Designing a minibinder for a C-type lectin domain

A phenylalanine on one of the target's strands meets side chains from the binder's strands, loops and helices alike. It belongs to a C-type lectin domain-containing protein from Mesorhabditis belari, paired here with a 90-residue minibinder. All structures and effects of sequence changes are computed predictions, not measurements.

Target sequence: MEENAEVERKLSSEIFELKTELTTKATELRAQIEFEKENKTGEIAKLLPNSNRTTTWNLDGWLYLGKTGSWYKAFDQKMTFDEAVAYCGSRQSHLATIHSQEENNFVQKVAKSVNSFDFFWIGLKRNPNKENVFEWMDGSPVDFTNWKPGEPDSNTHAFVRSST

Starting binder sequence: QPPKIILIVGFGFFDDRDDRDDRDDRDDNGIYFMSDETMSRYFPPDTPEDRERNRRAMRILHELERDPEFRKLSFDKEMEIAYDLLDASQ

A model of the two together, with the target as the first chain:
């Protein structure tokens, strides 16, 4: 084994490890910053009359859907599915699940509010242990499908189109 | 009672500049699927040329989707056909 080749392999491995560590740290820091922003928004809302809590959340880009009792926010960031899942988890949340036509329309409306021409991940994922079984990542039942005809096929992830 | 928080994350298929010329958009929303193979071929768009290519292919796809028979295809097939037509038009 040539000494130069071994040094190059060792350096390449160390560079890869450092890049991976840096990327992981950056993701963690971004998630922590967003979490702290949300905590401060919640603290400010507690200091306001109840009618002003909704206004504070709306100013920060959150939209409320009464049917689900939930607040939704879209992020126009370029993420893979796995990165999007990790991002949501670091914020003690999850990708959207969709259980009705009203919720489907609302999620698309929220997505359009930040980018009217893109695709946005939702939290439906193929079960790795059951062929052709898809599950919401929050464990909720798959009780609304509104899937494109002929969908899904193997190894697919689900999204909504904000441009449609 | 603490609010339920749900996130919606884009994956950057287009530029964030609008290019919507038509106000008569589709009235229904669906849930779409894309295979890992299709994702790896077109996402992320690394250059302005890649983003422009995606935008042109999607205009072709939208025209093809006006035909209900075309919409019966999987989204992966729709994408494949749209990109093939774009390439053939070069």
């Amino acid at each position: 084994m040539e000494e130069n080749a071994e040094v190059e392999r060792k350096l390449s491995s160390e560079i890869f490890e450092l890049k991976t560590e840096l990327t992981t740290k950056a993701t963690e820091l971004r998630a922590q910053i967003e979490f702290e922003k949300e905590n401060k928004t919640g603290e400010i809302a507690k200091l306001l009359p109840n009618s002003n809590r909704t206004t504070t959340w709306n100013l920060d880009g959150w939209l409320y859907l009464g049917k689900t009792g939930s607040w939704y926010k879209a992020f126009d960031q370029k993420m893979t599915f796995d990165e999007a899942v990790a991002y949501c988890g670091s914020r003690q949340s999850h990708l959207a699940t969709i259980h009705s036509q009203e919720e489907n329309n609302f999620v698309q409306k929220v997505a359009k509010s930040v980018n009217s021409f893109d695709f946005f991940w939702i939290g439906l994922k193929r079960n790795p242990n059951k062929e052709n079984v898809f599950e919401w990542m929050d464990g909720s039942p798959v009780d609304f499908t509104n899937w494109k005809p002929g969908e899904p096929d193997s190894n697919t992830h689900a999204f909504v189109r904000s441009s449609t | 009672q603490p609010p339920k928080i749900i996130l919606i994350v884009g994956f950057g298929f287009f530029d964030d500049r609008d290019d919507r010329d038509d106000r008569d958009d589709r009235d229904d929303n669906g849930i779409y699927f894309m295979s890992d193979e299709t994702m790896s071929r077109y996402f992320p768009p690394d250059t302005p040329e890649d983003r422009e290519r995606n935008r042109r292919a999607m205009r072709i796809l939208h025209e093809l989707e006006r035909d209900p028979e075309f919409r019966k295809l999987s989204f992966d097939k729709e994408m494949e056909i749209a990109y093939d037509l774009l390439d053939a038009s070069q």

That phenylalanine is target F119. The binder pairs with the target's backbone through a first strand around positions 5 to 11 and a second at 32 to 34. Each mutant is built on and compared with the baseline, the best design so far.

How would you characterise the binding outcome of F33P/L73M? Result: greatly impaired predicted binding. Binder F33 normally nestles among target L124, F134 and W147, while loop residue L73 bonds through its backbone to target K148. The mutant cannot be placed reliably. Proline probably both empties the pocket and distorts the strand, though neither swap is tested alone.

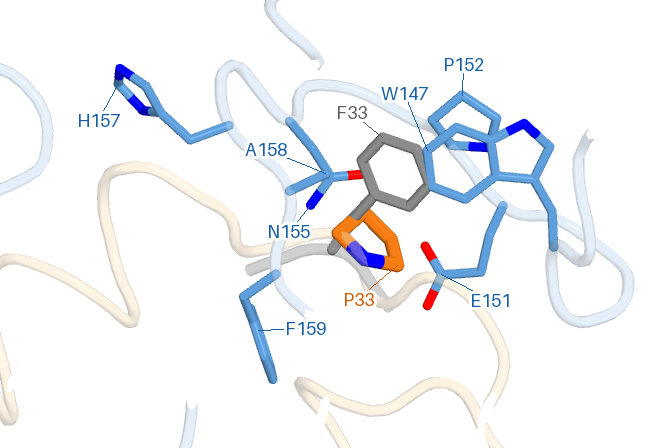
F33P near target W147, P152 and A158, with the old side chain gray, the new one orange and target residues blue. These views use one predicted model apiece and draw its polar contacts as dashes; the text follows the consensus of the predictions, so the two can differ.

What's the binding outcome of F11Y/F33H/K72R? Result: a predicted reduction. Binder H33 hydrogen-bonds to target E151 but loses L124 and P152, and binder Y11 shifts from target F159 toward K78, M79 and T80. Position 72 stays peripheral. The added polar groups may be poor compensation for lost hydrophobic contact.

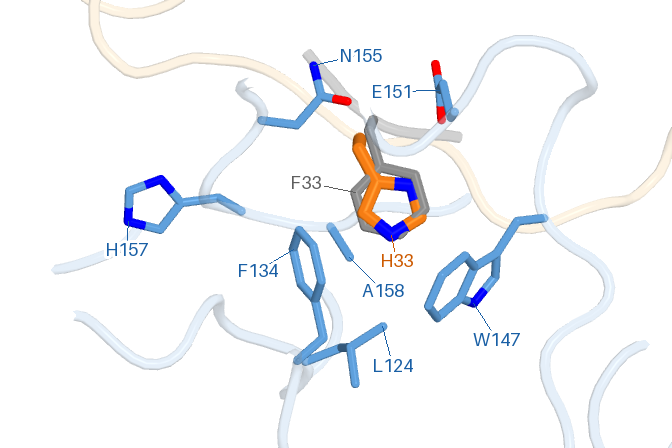
F33H among target L124, F134, W147 and E151.

Verdict on F11I? Result: predicted to be neutral, so F11 stays. Isoleucine keeps the backbone bond to target F119 and the contacts with F119, W121 and F159. This aromatic patch apparently accepts a hydrophobic partner without a ring.

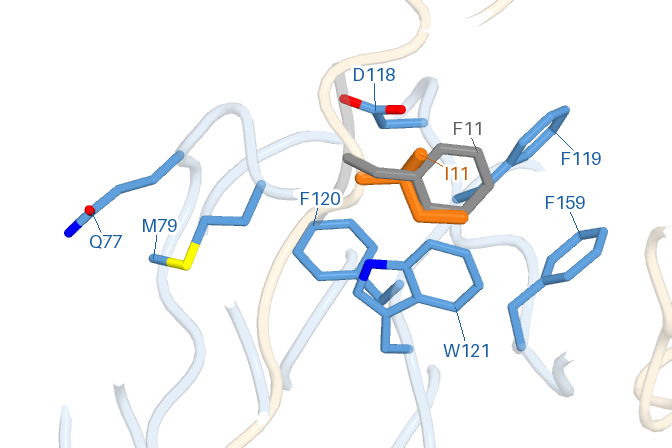
F11I beside target F119, W121 and F159.

Is F33V/M34D/K72E worse at binding than the baseline? Result: yes, it is predicted to be far worse. No dependable arrangement emerges. Valine may underfill the pocket at 33, while aspartate brings charge where binder M34 lay against target F119 and F159. Binder K72 had only grazed the target.

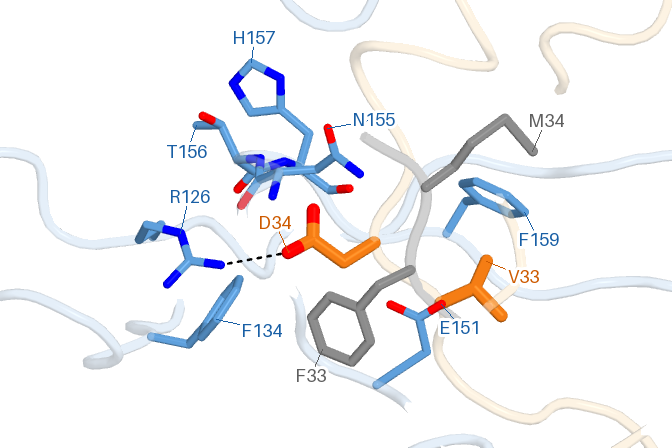
F33V and M34D with target F134, H157 and F159.

May I ask whether R26V/G30H is bad news for binding? Result: no, it's predicted good news, and becomes the baseline. In this binder loop, valine removes a positive charge near target R161. Histidine replaces a glycine that made little contact, hydrogen-bonding to target N146 and resting against W147, K148 and P149. Less repulsion and more contact could both contribute.

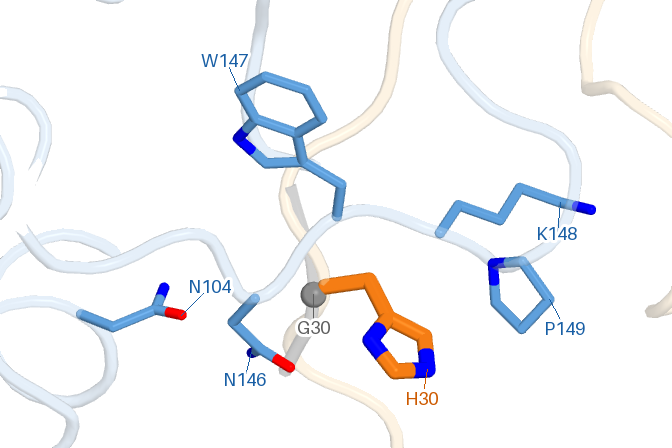
G30H beside target N146, W147, K148 and P149.

How would you characterise F11E/D16T/S74K? Result: greatly impaired predicted binding. The complex is too uncertain to read. Binder loop residues D16 and S74 were marginal at the interface, so suspicion falls on a carboxylate facing target F119, W121 and F159, although that swap is not isolated.

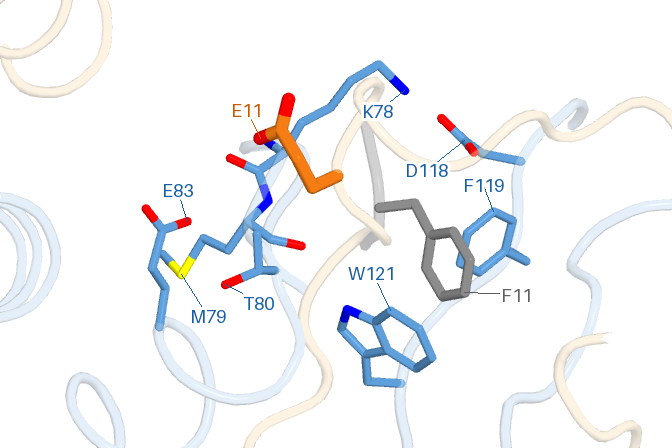
F11E near target M79, F119 and W121.

What's the outcome of D36Q/L73F/E78D? Result: no meaningful shift in predicted binding, and the baseline stands. In the binder's first helix, Q36 touches target H157 without the former hydrogen bond. The shorter binder D78 loses the salt bridge to target K148, while F73 keeps its backbone bond there. Neither lost bond seems essential in this combination.

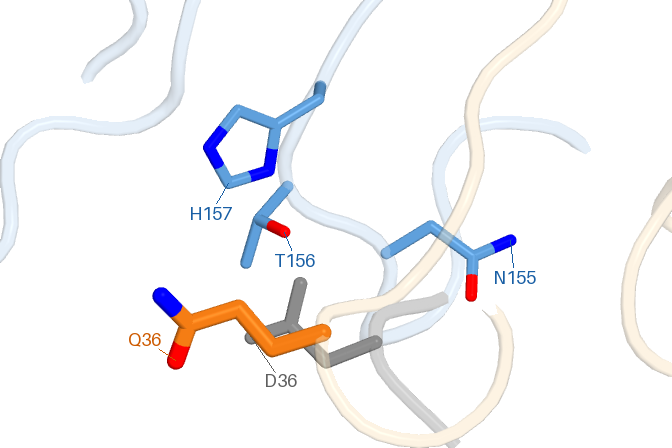
D36Q beside target N155, T156 and H157.

Verdict on D36G? Result: strongly detrimental to predicted binding. The binder has no trustworthy placement. Losing the hydrogen bond to target H157 is an unlikely full explanation, since glutamine loses it too. Glycine may instead loosen the helix or remove a needed side-chain contact.

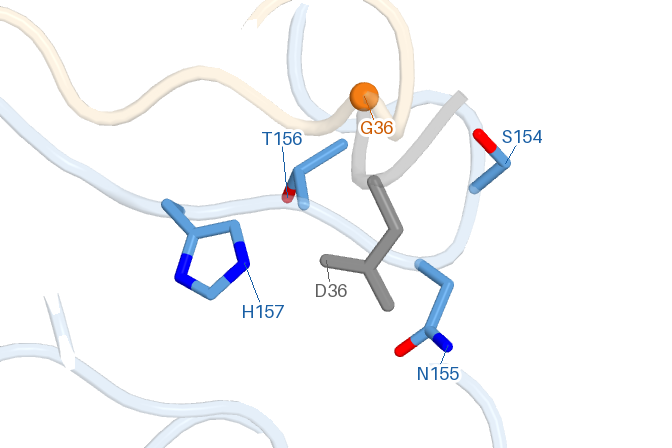
D36G, laid onto the earlier design's pose, near target N155, T156 and H157.

Does F11Q/M34F bind worse than the baseline? Result: yes, it is predicted to be worse. Binder Q11 gives up the aromatic patch and the backbone bonds to target M79 and F119, although binder F34 adds contact with target W121. A polar residue at 11 plausibly costs more than the new ring returns.

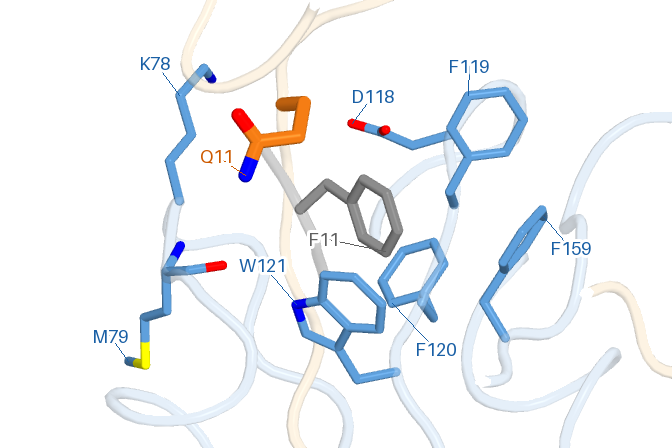
F11Q with target M79, F119, W121 and F159.

Is N29S/L73K/F75K bad news for binding? Result: yes, the prediction is bad news. In the binder's last helix, F75 lay against target F119, K148, F159 and R161. Lysine surrenders that packing and puts like charge near R161, a likely penalty. Binder S29 also loses a hydrogen bond to target N105, while position 73 keeps its backbone bond.

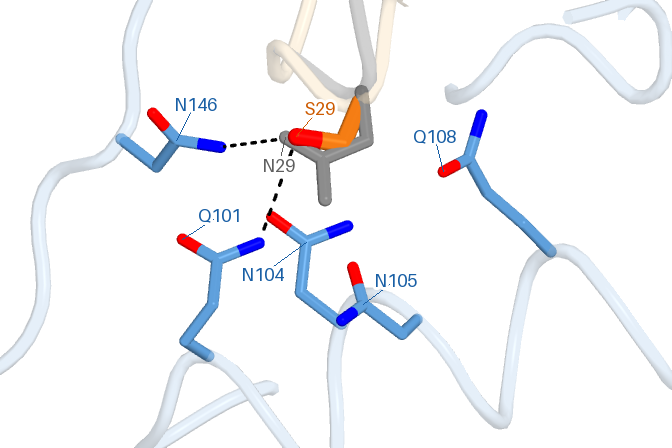
N29S near target Q101, N105 and N146.

How would you characterise L7E? Result: improved predicted binding, and the swap is carried forward. Glutamate preserves the strand's backbone pairing and leucine's contacts, including target W62 and C88, while adding a salt bridge to target R91 and a hydrogen bond to S93. Its carbon stem seems to do leucine's job while its charged tip finds polar partners.

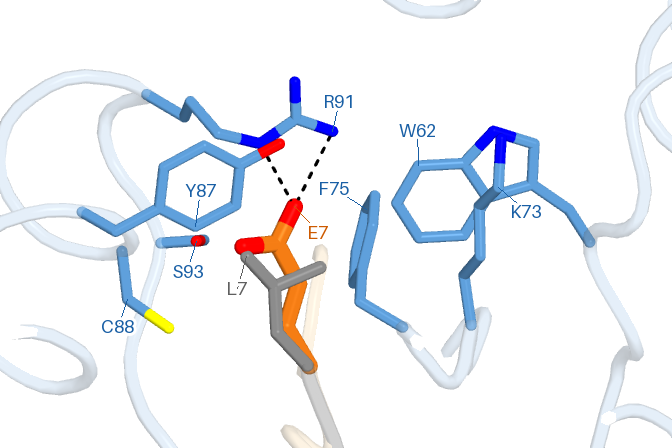
L7E among target W62, C88, R91 and S93.

What's the outcome of I5Y/G10P/L61Y? Result: no meaningful predicted shift, so none is kept. Binder Y5 reaches target W71, P10 fits against target F75, F117 and F120, and helical Y61 hydrogen-bonds to target R161. Binder P3 and K4 lose packing, which may offset these gains.

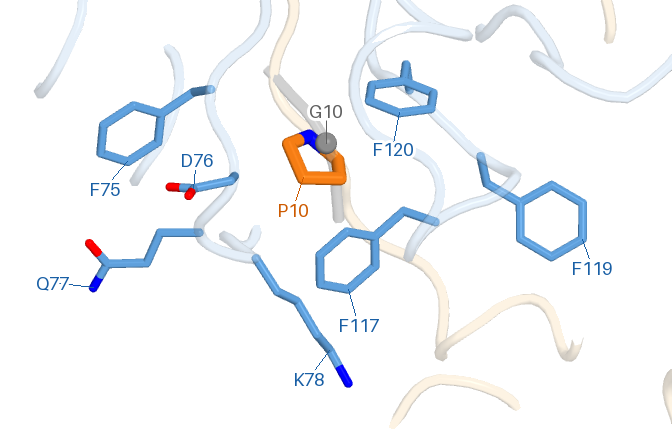
G10P beside target F75, Q77, F117 and F120.

Verdict on I5Y/F14Y/N54G? Result: predicted to be beneficial, and all three join the baseline. Binder Y5 lies against target W62 and W71, suitable partners for a ring, and pairs with the H94 backbone. Loop residue Y14 gains a backbone bond to target K78 but leaves F117 and F119. Helical position 54 makes no lasting contact before or after. I5Y also appeared in a neutral mutant, and no single swap can claim the gain.

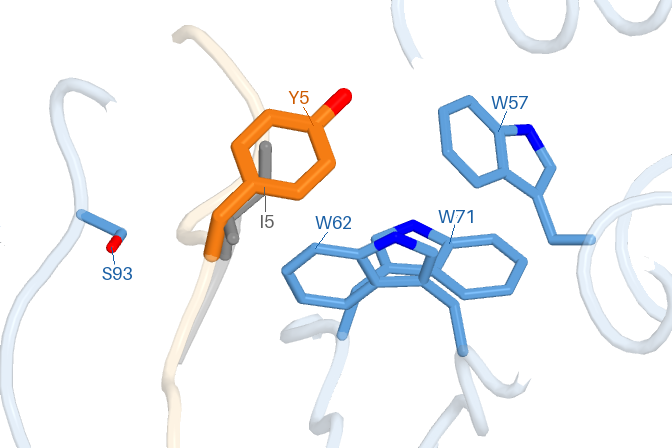
I5Y near target W57, W62, W71 and S93.

Is F13R/R20A/F33Y worse at binding than the baseline? Result: yes, far worse in the prediction. Binder A20 loses arginine's hold on target N115 and F117, and R13 loses the backbone bond to target D118. Binder Y33 stays in the pocket and hydrogen-bonds to target W147, but loses backbone bonds to E151 and N155. The loop changes, the added hydroxyl or both could be responsible.

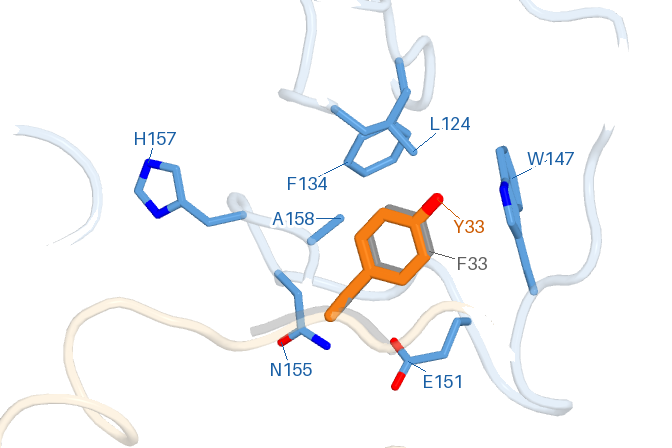
F33Y among target L124, F134, W147 and E151.

Would D36E be bad news for binding? Result: no, it is predicted to be neither good nor bad, and D36 stays. Glutamate trades hydrogen bonds to target T156 and H157 for simple contact with H157. Together with glutamine and glycine, this suggests that having a side chain here matters more than its exact bonds.

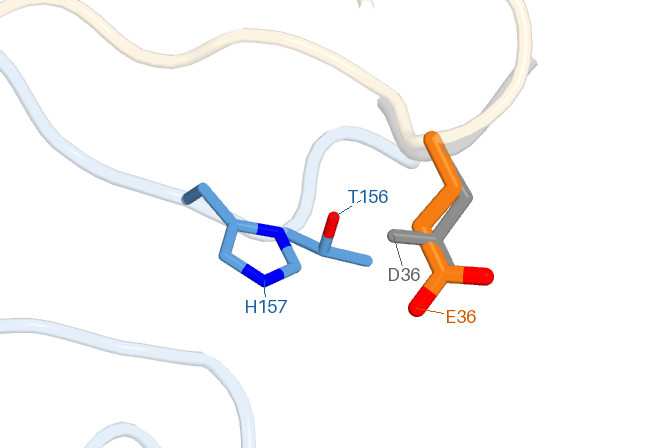
D36E beside target T156 and H157.

How would you characterise V26R? Result: impaired predicted binding. Binder V26 rests against target R161 and pairs with the backbone of S162 and T164, whereas arginine merely touches T164. This reversal isolates valine's advantage, probably because an uncharged residue lets the loop settle beside R161.

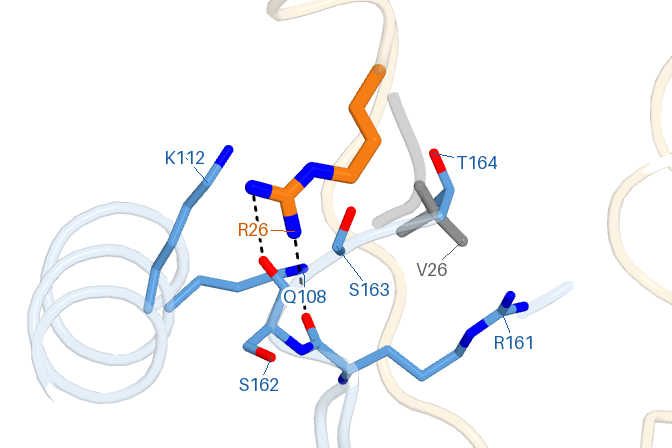
V26R, with the old binder laid onto the new pose, near target R161, S162 and T164.

What's the outcome of D24R/N29Y/F75N? Result: a large predicted reduction in binding. Binder N75 keeps contact with target F159 but loses F119 and R161. Binder Y29 loses hydrogen bonds to target N104 and N105, and position 24 has no stable contact either way. Positions 29 and 75 again change together, so their shares cannot be separated.

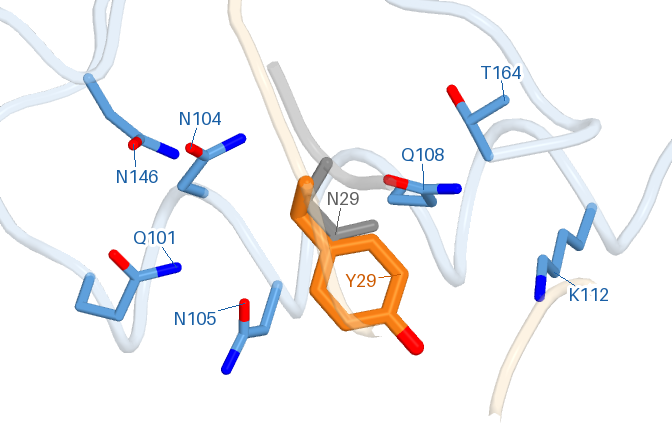
N29Y near target N104, N105, Q108 and N146.

Verdict on G10P/V26R/P44M? Result: detrimental to predicted binding. Binder P10 adds contact with the target's aromatic residues, and loop position 44 loses only a glancing touch. Binder R26 again forfeits target R161 and the backbone pairing with S162. Since V26R is harmful alone, it is the likeliest cause.

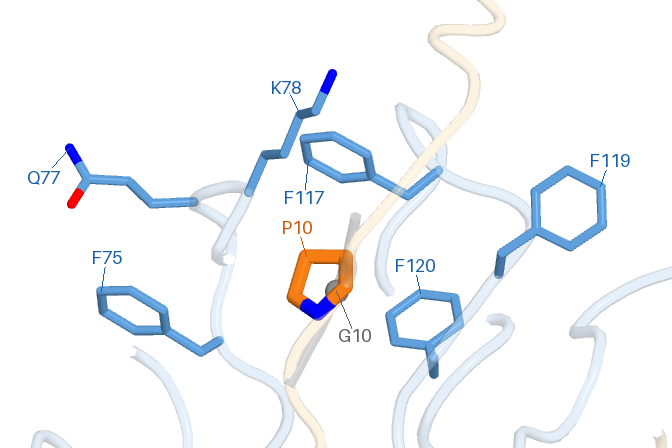
G10P with target F75, Q77, F117 and F120.

The best design overall carries I5Y/L7E/F14Y/R26V/G30H/N54G. Its interface is modelled with confidence, and it is predicted to bind far better than the start.

Final binder sequence: QPPKYIEIVGFGFYDDRDDRDDRDDVDDNHIYFMSDETMSRYFPPDTPEDRERGRRAMRILHELERDPEFRKLSFDKEMEIAYDLLDASQ

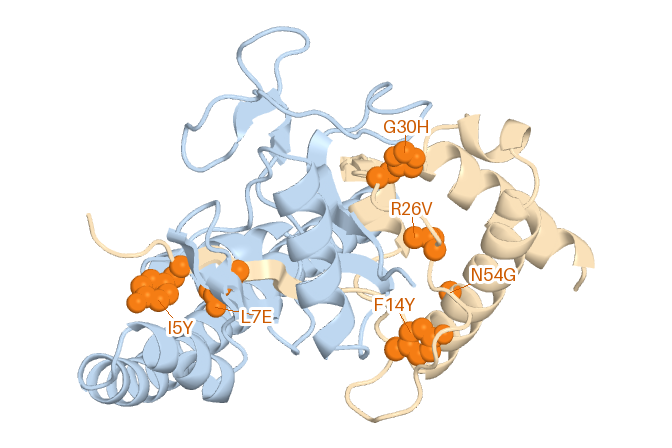
The whole final complex, with the target pale blue, the binder pale orange and side chains that differ from the start as orange spheres.

So what does this target want? The predictions favor two binder strands paired with its backbone and anchored by hydrophobic side chains: phenylalanine or isoleucine at 11 against target F119, W121 and F159, and phenylalanine at 33 among target L124, F134 and W147. They favor glutamate at 7, within reach of target R91, and valine at 26, beside target R161. Position 36 accepts aspartate, glutamate or glutamine.

Evidence from combined swaps is less direct, but supports histidine at 30, tyrosines at 5 and 14, and keeping binder N29, M34 and F75. The predictions argue against glycine at 36, positive charge near target R161 and, with the same caution about combined swaps, polar or charged groups at 11 and any of the replacements tried for F33.